Interviewer: An isoleucine on one of the target's helices sits amid a cluster of nanobody side chains. The target is a DUF1659 domain-containing protein from Bacillota, possibly just one domain of it.

Its sequence is: MALSSTTIATDLVLVMDNGVGASGQVLTKARKYGAVKTTAVNNDIYAVAQIISGLQDQSLVAVQRKDTVEIENF

The starting nanobody is: QVQLQESGGGLVQAGGSLRLSCAASGSTSSISVMGWYRQAPGKLRELVAAIDSSGGTSYADSVKGRFTISRDNAKNTVYLQMNSLKAEDTAVYYCNALTEERGLYDAYWGQGTQVTVSS

The predicted pose of the binder on its target:
């Protein structure tokens, strides 16, 4: 009996600088830009994020990938 | 599927100029952005310049004022004009294309072209 897992979706999320709050804290805003191939490696994900943020003239705070994984028993 | 072919690299003296070309073929109608990255030995790959389908551009701070990215939509070709070259510009330069189809993004890379700036 073997459990297997398959990534069925990968979403690109860019976390952008959103200014400074009332107490001086850095605010951020996360934007989901859509799906990428589930086989995308982190270097490609980061490269995509850099291009998008640069073209939008926005400061990139972090890059997140959100994987949806399906677990099946075969 | 998108194929990218770089050309125009080579050896040049400091202060000189080179023009890189990257021709895209295949499913090129889905390309939303094209750009150039570079990687020097022992360093991480860095974004140099990008251009979107509307002609919007972005540049790394280290190349602003010296490099210009441009696009010929009829030829599906992007160019990087590199002026006032410095030794620190020595790297392998990679063409990159982003595609978008029905909300799915994908990235394609060329094989790279060597740029060497001698003093």
């Amino acid at each position: 009996m073997a459990l297997s897992s398959t990534t069925i979706a990968t979403d690109l999320v860019l976390v952008m600088d959103n200014g400074v709050g009332a107490s001086g804290q850095v605010l951020t805003k996360a934007r989901k830009y859509g799906a990428v191939k589930t086989t995308a490696v982190n270097n490609d994900i980061y490269a995509v994020a850099q291009i998008i943020s640069g073209l939008q003239d926005q400061s990139l705070v972090a890059v997140q990938r959100k994987d949806t994984v399906e677990i099946e028993n075969f | 599927q998108v194929q990218l072919q770089e050309s125009g690299g080579g050896l040049v003296q400091a202060g000189g100029s080179l023009r890189l070309s990257c021709a895209a073929s295949g499913s090129t109608s889905s390309i939303s952005v094209m750009g150039w990255y570079r990687q020097a030995p022992g360093k991480l790959r860095e974004l140099v310049a990008a251009i979107d389908s509307s002609g919007g551009t972005s540049y790394a701070d280290s190349v602003k004022g010296r490099f210009t990215i441009s696009r010929d939509n009829a030829k599906n070709t992007v160019y990087l004009q590199m002026n006032s070259l410095k030794a620190e510009d020595t790297a392998v330069y990679y063409c990159n294309a982003l595609t978008e189809e029905r909300g799915l993004y994908d990235a394609y890379w060329g094989q790279g072209t060597q740029v060497t700036v001698s003093s």

How do they meet?

Designer: Every structure and outcome here is a computed prediction, untested by experiment. Numbering runs sequentially along each chain, with no antibody scheme. That isoleucine is the target's I51, and the binder's V33, Y37, L47 and A50 surround it. CDR2 reaches the target's G54 and L55, while CDR3 runs along its Y33 to K37, pairing backbone to backbone with its A35.

Interviewer: The first round combines T57F, L98V and L104D. What do the original residues touch?

Designer: The binder's T57 grazes the target's L55, while its L98 rests on the target's V48, and its L104 on the target's A35 and V36. The variant underperforms the start in silico, with no reliable pose. A charge against nonpolar neighbours may be costly, but the substitutions can't be separated.

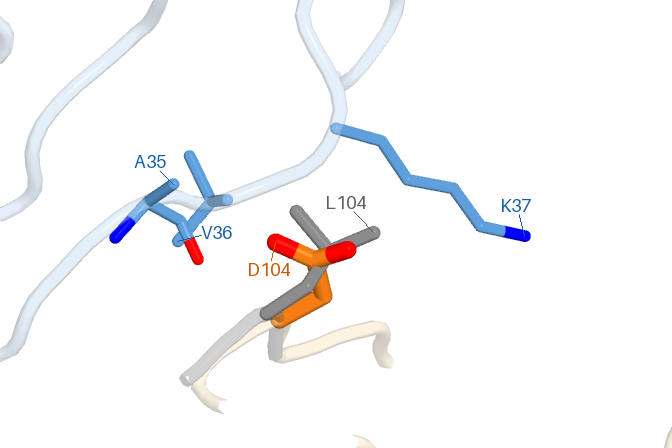
L104D beside the target's A35, V36 and K37, with the old side chain gray, the new one orange and target residues blue. Only one of the repeated predictions is pictured each time, with dashes for its possible hydrogen bonds; the description keeps to bonds found in a majority of the models.

Interviewer: What about V33I, in CDR1, where valine contacts the target's I51 and L55?

Designer: It draws level with the start, which stays. The pose is uncertain, so I can't say where the added carbon goes.

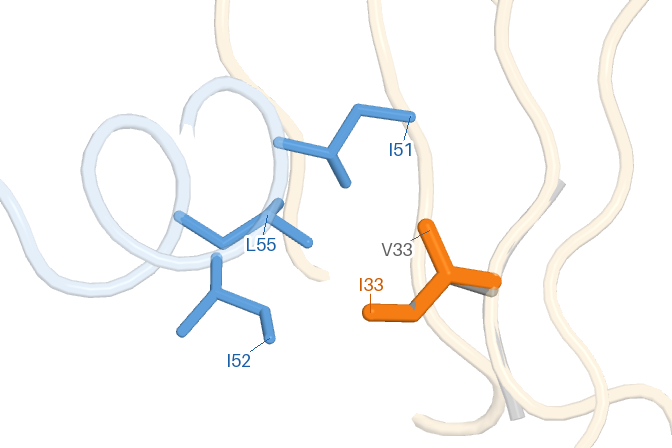
V33I with the target's I51, I52 and L55.

Interviewer: And V33P, D52Y and Y105F together?

Designer: Besides that valine, these replace the binder's D52, which brushes the target's L55, and its Y105, which lies on the target's G34 and hydrogen-bonds to the backbone of its Y33 and A35. The trio underperforms in silico and has no dependable pose. Proline might distort CDR1, or the tyrosine hydroxyl might be missed, but neither is tested alone.

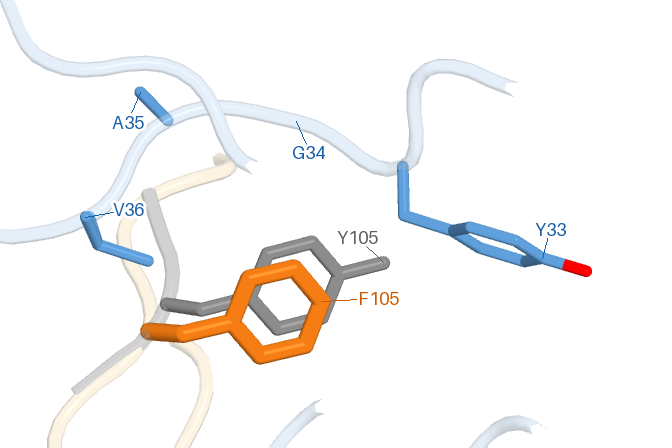
Y105F with the target's Y33, G34, A35 and V36.

Interviewer: Next come V33N, T57Y and D106E. What does that aspartate do?

Designer: The binder's D106 forms a salt bridge with the target's K37; the other positions lie by its I51 and L55, as before. The result is a tie, so the start remains. Glutamate keeps the bridge, asparagine keeps valine's contacts, tyrosine only skims the target's L55, and the binder's A50 now reaches that leucine. Similar contacts may explain the similar result.

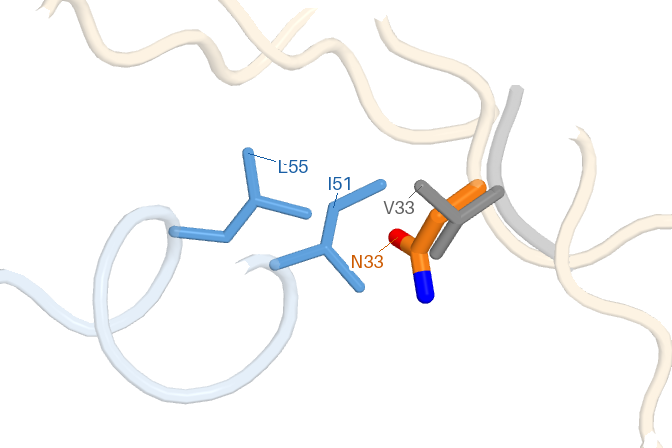
V33N with the target's I51 and L55.

Interviewer: How does L98Q fare, replacing the CDR3 leucine against the target's V48?

Designer: It underperforms in silico, without a trustworthy pose. A polar amide probably suits that greasy helix face poorly.

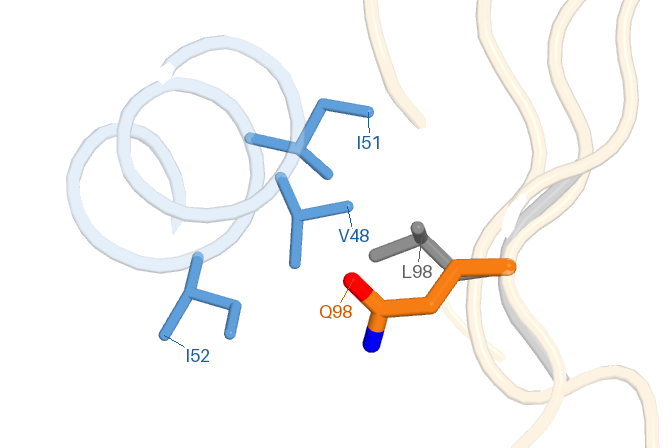
L98Q with the target's V48, I51 and I52.

Interviewer: And S30L, where the CDR1 serine has no lasting contact with the target?

Designer: Things stand about where they were, and the pose is unresolved. The position may be too remote to matter.

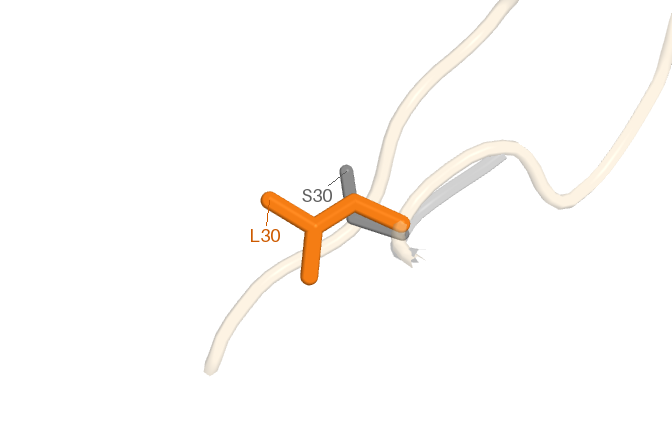
S30L, with no target residue near enough to draw.

Interviewer: G56Y replaces a CDR2 glycine that only brushes the target's L55. What happens?

Designer: Another draw, so the start is still the best design so far. No reliable pose shows whether the ring finds a partner.

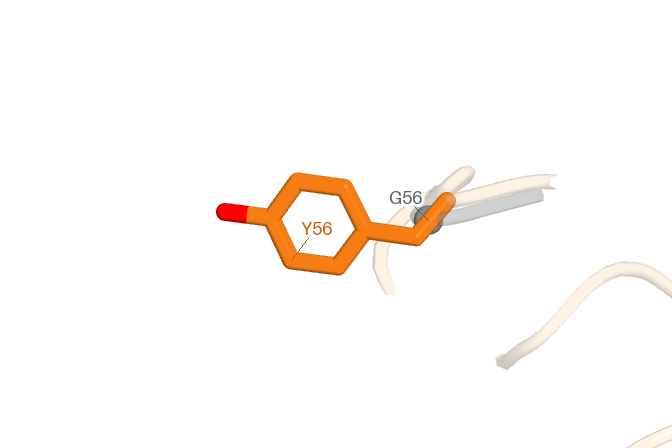
G56Y, with no target residue in drawing range.

Interviewer: Now S30L and V33I are joined by S58F. What is serine 58 doing?

Designer: It sits in CDR2 against the target's G54 and L55, hydrogen-bonding to the glycine's backbone. This combination outperforms the start in silico and becomes the best design so far. F58 loses the hydrogen bond but covers the same residues, I33 keeps valine's contacts, L30 stays clear, and the binder's A50 gains the target's L55. Glycine leaves a flat patch on a helix, which may suit a ring. The other substitutions are neutral singly, but S58F is never tried alone, so credit stays with the set.

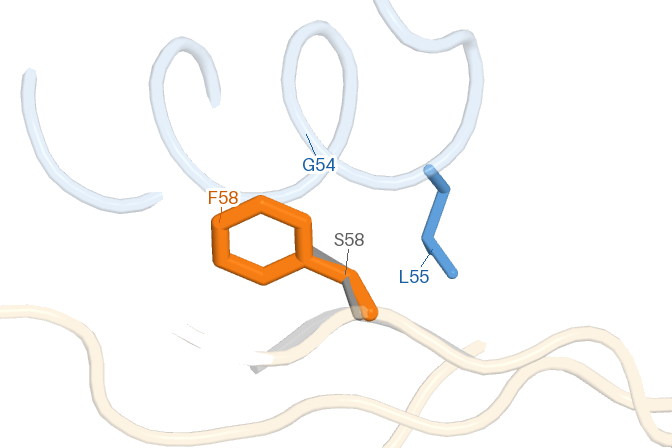
S58F with the target's G54 and L55.

Interviewer: On that background, what does L98V do, shortening the side chain on the target's V48?

Designer: It outperforms the best design so far in silico and is carried forward. Valine still touches the target's V48, and now the binder's Y105 does too. A smaller nonpolar residue may let CDR3 settle closer, so the first round's loss may reflect its companions or its background.

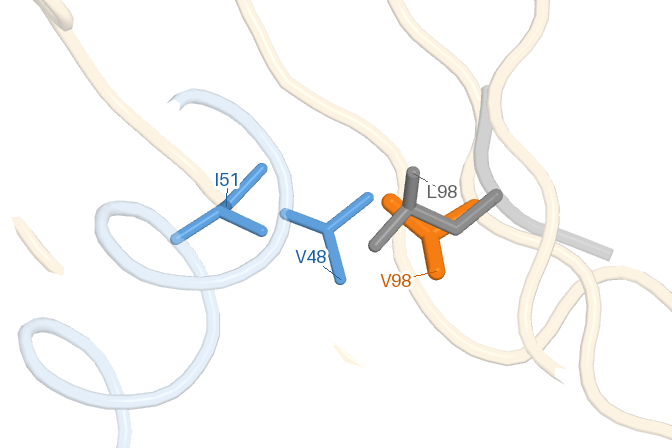
L98V with the target's V48 and I51.

Interviewer: Then G35T, at a binder glycine in faint contact with the target's I51?

Designer: In silico it underperforms by a wide margin, and no credible pose emerges. I infer that the absent side chain leaves room for the target's isoleucine, and threonine takes that room.

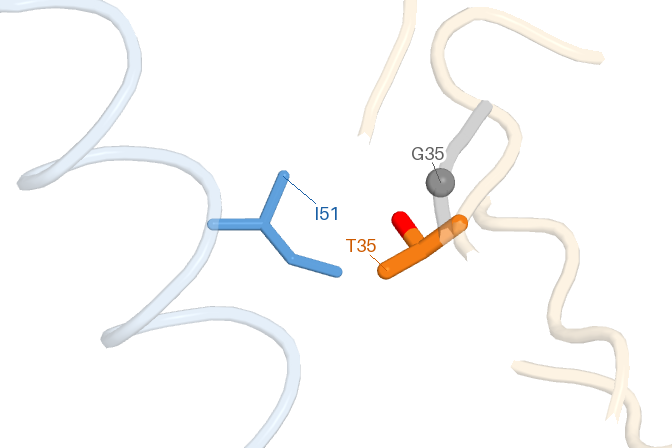
G35T with the target's I51.

Interviewer: What of A107P, where the CDR3 alanine leans on the target's D44?

Designer: Proline outperforms alanine in silico, giving a new best design so far. It keeps the target's D44 and adds its V48. Meanwhile the binder's V98 eases off that valine, and its Y105 leaves the target's G34. The ring probably fills space beside the helix and may stiffen the loop.

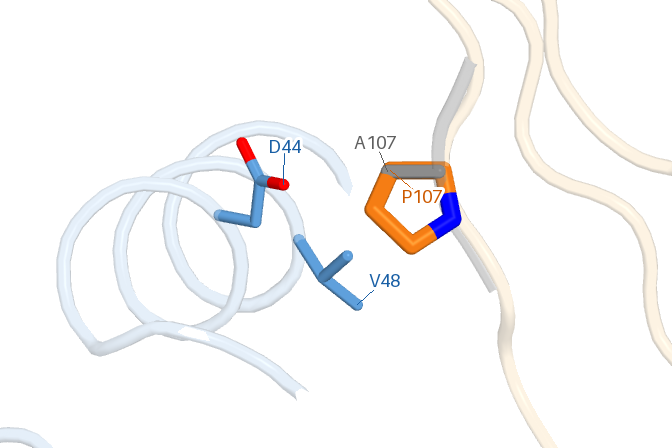
A107P with the target's D44 and V48.

Interviewer: F58H changes the ring lying over the target's G54 and L55. With what result?

Designer: It matches the best design so far without displacing it. Histidine keeps that packing and hydrogen-bonds to the backbone of the target's G54, while the binder's Y37 gains contact with the target's I51. The bond may merely offset a more polar ring.

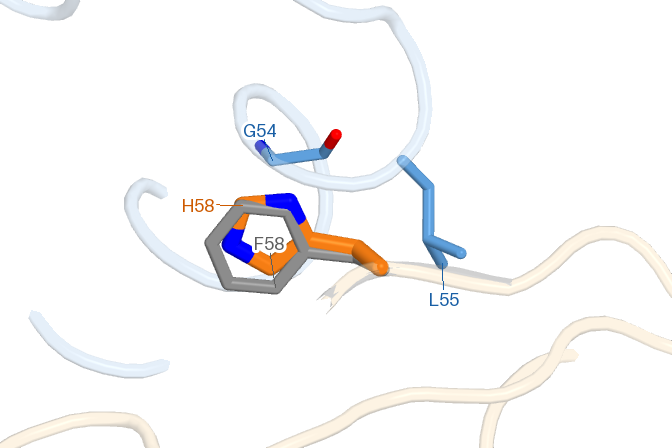
F58H with the target's G54 and L55.

Interviewer: Suppose F58S, V98L and P107L come together?

Designer: The binder's F58 covers the target's G54 and L55, its V98 just reaches the target's V48 and I51, and its P107 meets the target's D44 and V48. This variant underperforms heavily in silico. Serine regains its hydrogen bond, both leucines touch the target's V48, and L107 keeps its D44. The binder's Y37 gains the target's I51 and a hydrogen bond to its Q50, while the binder's A50 loses that isoleucine. Contacts hardly explain the drop, though the leucines could crowd each other.

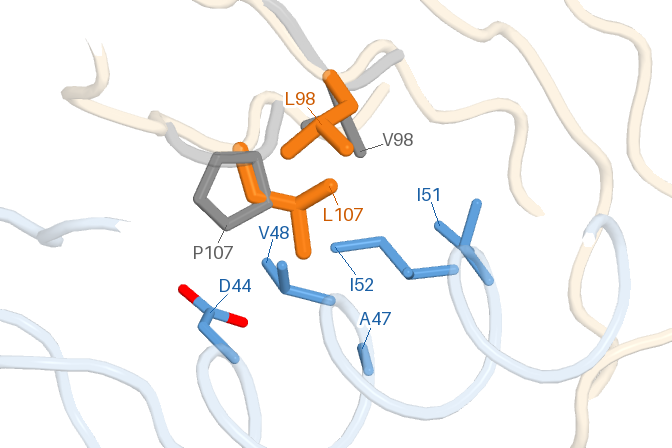
P107L and V98L with the target's D44, A47, V48, I51 and I52.

Interviewer: And F58Y, adding a hydroxyl to the ring on the target's G54 and L55?

Designer: The two are on a par, so phenylalanine stays. Tyrosine makes the same contacts, and its hydroxyl seems to add nothing.

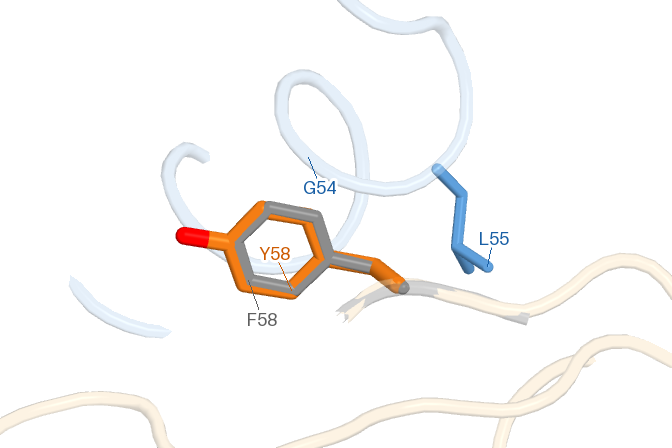
F58Y with the target's G54 and L55.

Interviewer: How about G56S, at the binder glycine skirting the target's L55?

Designer: No real difference, and glycine is retained. Serine is just as marginal a contact, which, with the earlier tyrosine, suggests a tolerant edge position.

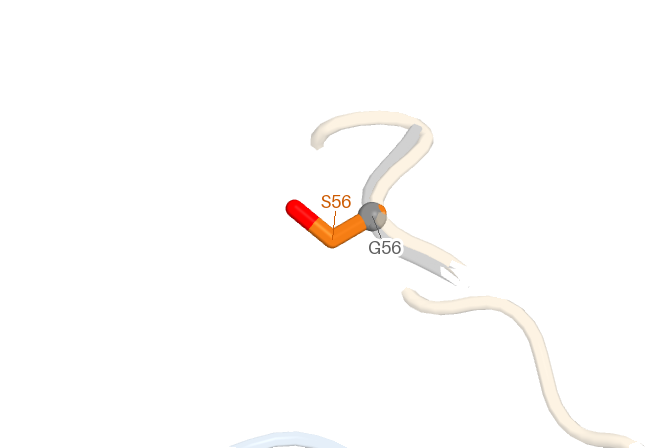
G56S, with no target residue close enough to show.

Interviewer: This round has A50L, F58L and Y105W. What do they replace?

Designer: The binder's A50 touches the target's I51 and L55, and its F58 the target's G54 and L55. Its Y105 now nestles among the target's Y33, V48 and I52, still backbone-bonded to the target's A35. The set underperforms sharply in silico, with no reliable pose. Enlarging residues in snug places could push the chains apart, though none can be singled out.

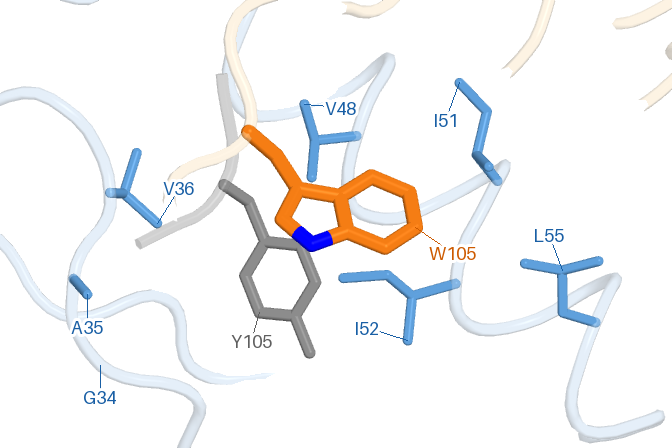
Y105W with the target's G34, A35, V36, V48, I51, I52 and L55.

Interviewer: Does F58M, trading the ring on the target's G54 and L55 for a flexible chain, change anything?

Designer: It holds even, and isn't adopted. Methionine covers the same residues, so aromaticity appears unnecessary.

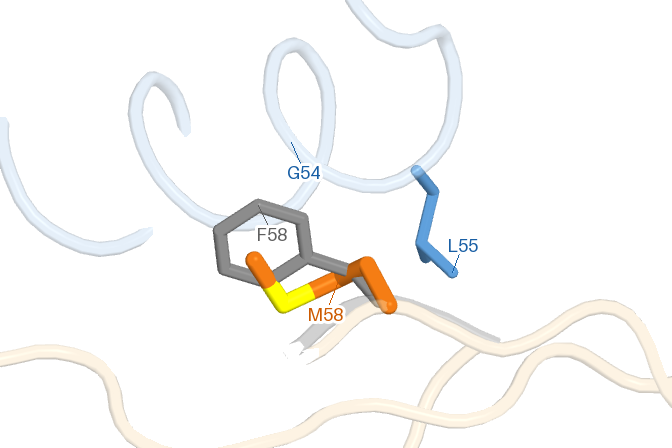
F58M with the target's G54 and L55.

Interviewer: What about L104N, at the CDR3 leucine against the target's A35 and V36?

Designer: That underperforms in silico. Asparagine only grazes the target's A35, and the binder's D106 loses its salt bridge to the target's K37. Leucine probably steadies this stretch through nonpolar packing, consistent with the earlier loss involving aspartate.

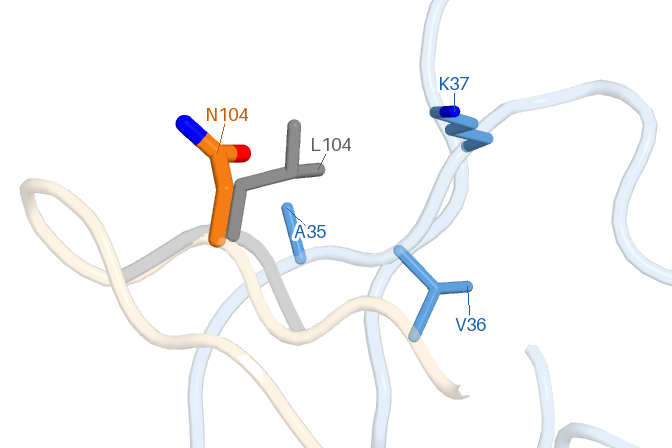
L104N with the target's A35, V36 and K37.

Interviewer: And F58Q, again over the target's G54 and L55?

Designer: Glutamine underperforms phenylalanine in silico, although it touches the same residues. Perhaps a flexible amide offers neither methionine's nonpolar surface nor histidine's flat ring.

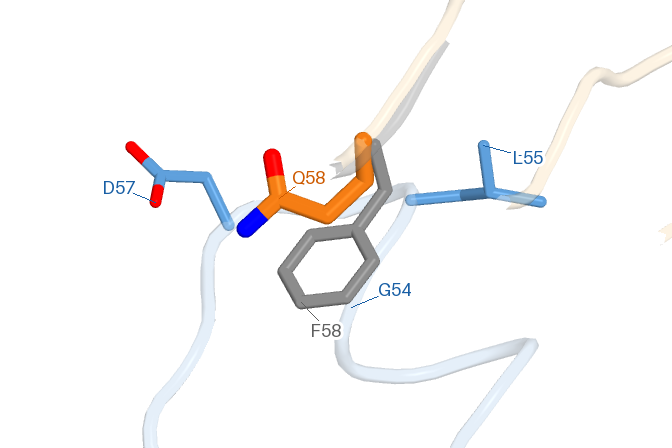
F58Q with the target's G54, L55 and D57.

Interviewer: Which design comes out best overall?

Designer: The one carrying S30L, V33I, S58F, L98V and A107P. It far outperforms the start in silico, though its predicted interface is only moderately confident.

Its sequence is: QVQLQESGGGLVQAGGSLRLSCAASGSTSLISIMGWYRQAPGKLRELVAAIDSSGGTFYADSVKGRFTISRDNAKNTVYLQMNSLKAEDTAVYYCNAVTEERGLYDPYWGQGTQVTVSS

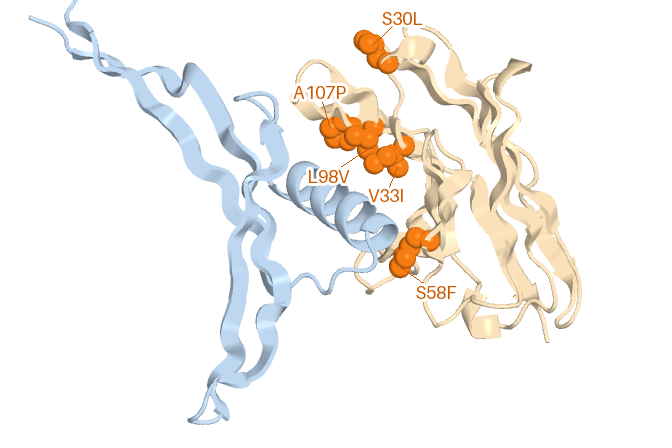
The whole final complex, with the target pale blue, the binder pale orange and side chains that differ from the start as orange spheres.

Interviewer: So what does this target want from a binder?

Designer: The predictions favor close, largely nonpolar cover of the target's V48, I51 and L55. On the binder, that means I33, L47 and A50 around the target's I51, with glycine at 35 leaving room. Binder position 58 takes a ring or methionine over the target's G54 and L55. Near the target's V48, compact valine at 98 and proline at 107 are preferred, alongside the binder's Y105.

In CDR3, the modelled interface keeps backbone pairing from G103 and Y105 to the target's A35, leucine at 104, and an acid at 106 facing the target's K37. The framework's Y37, R45 and W109 add hydrogen bonds to the target's A47, N43 and D44 respectively, though none is varied. Binder positions 30 and 56 appear to matter little.

The predictions disfavor threonine at binder position 35, glutamine at 58 or 98, asparagine at 104 and, less certainly, enlarging several snugly placed side chains at once.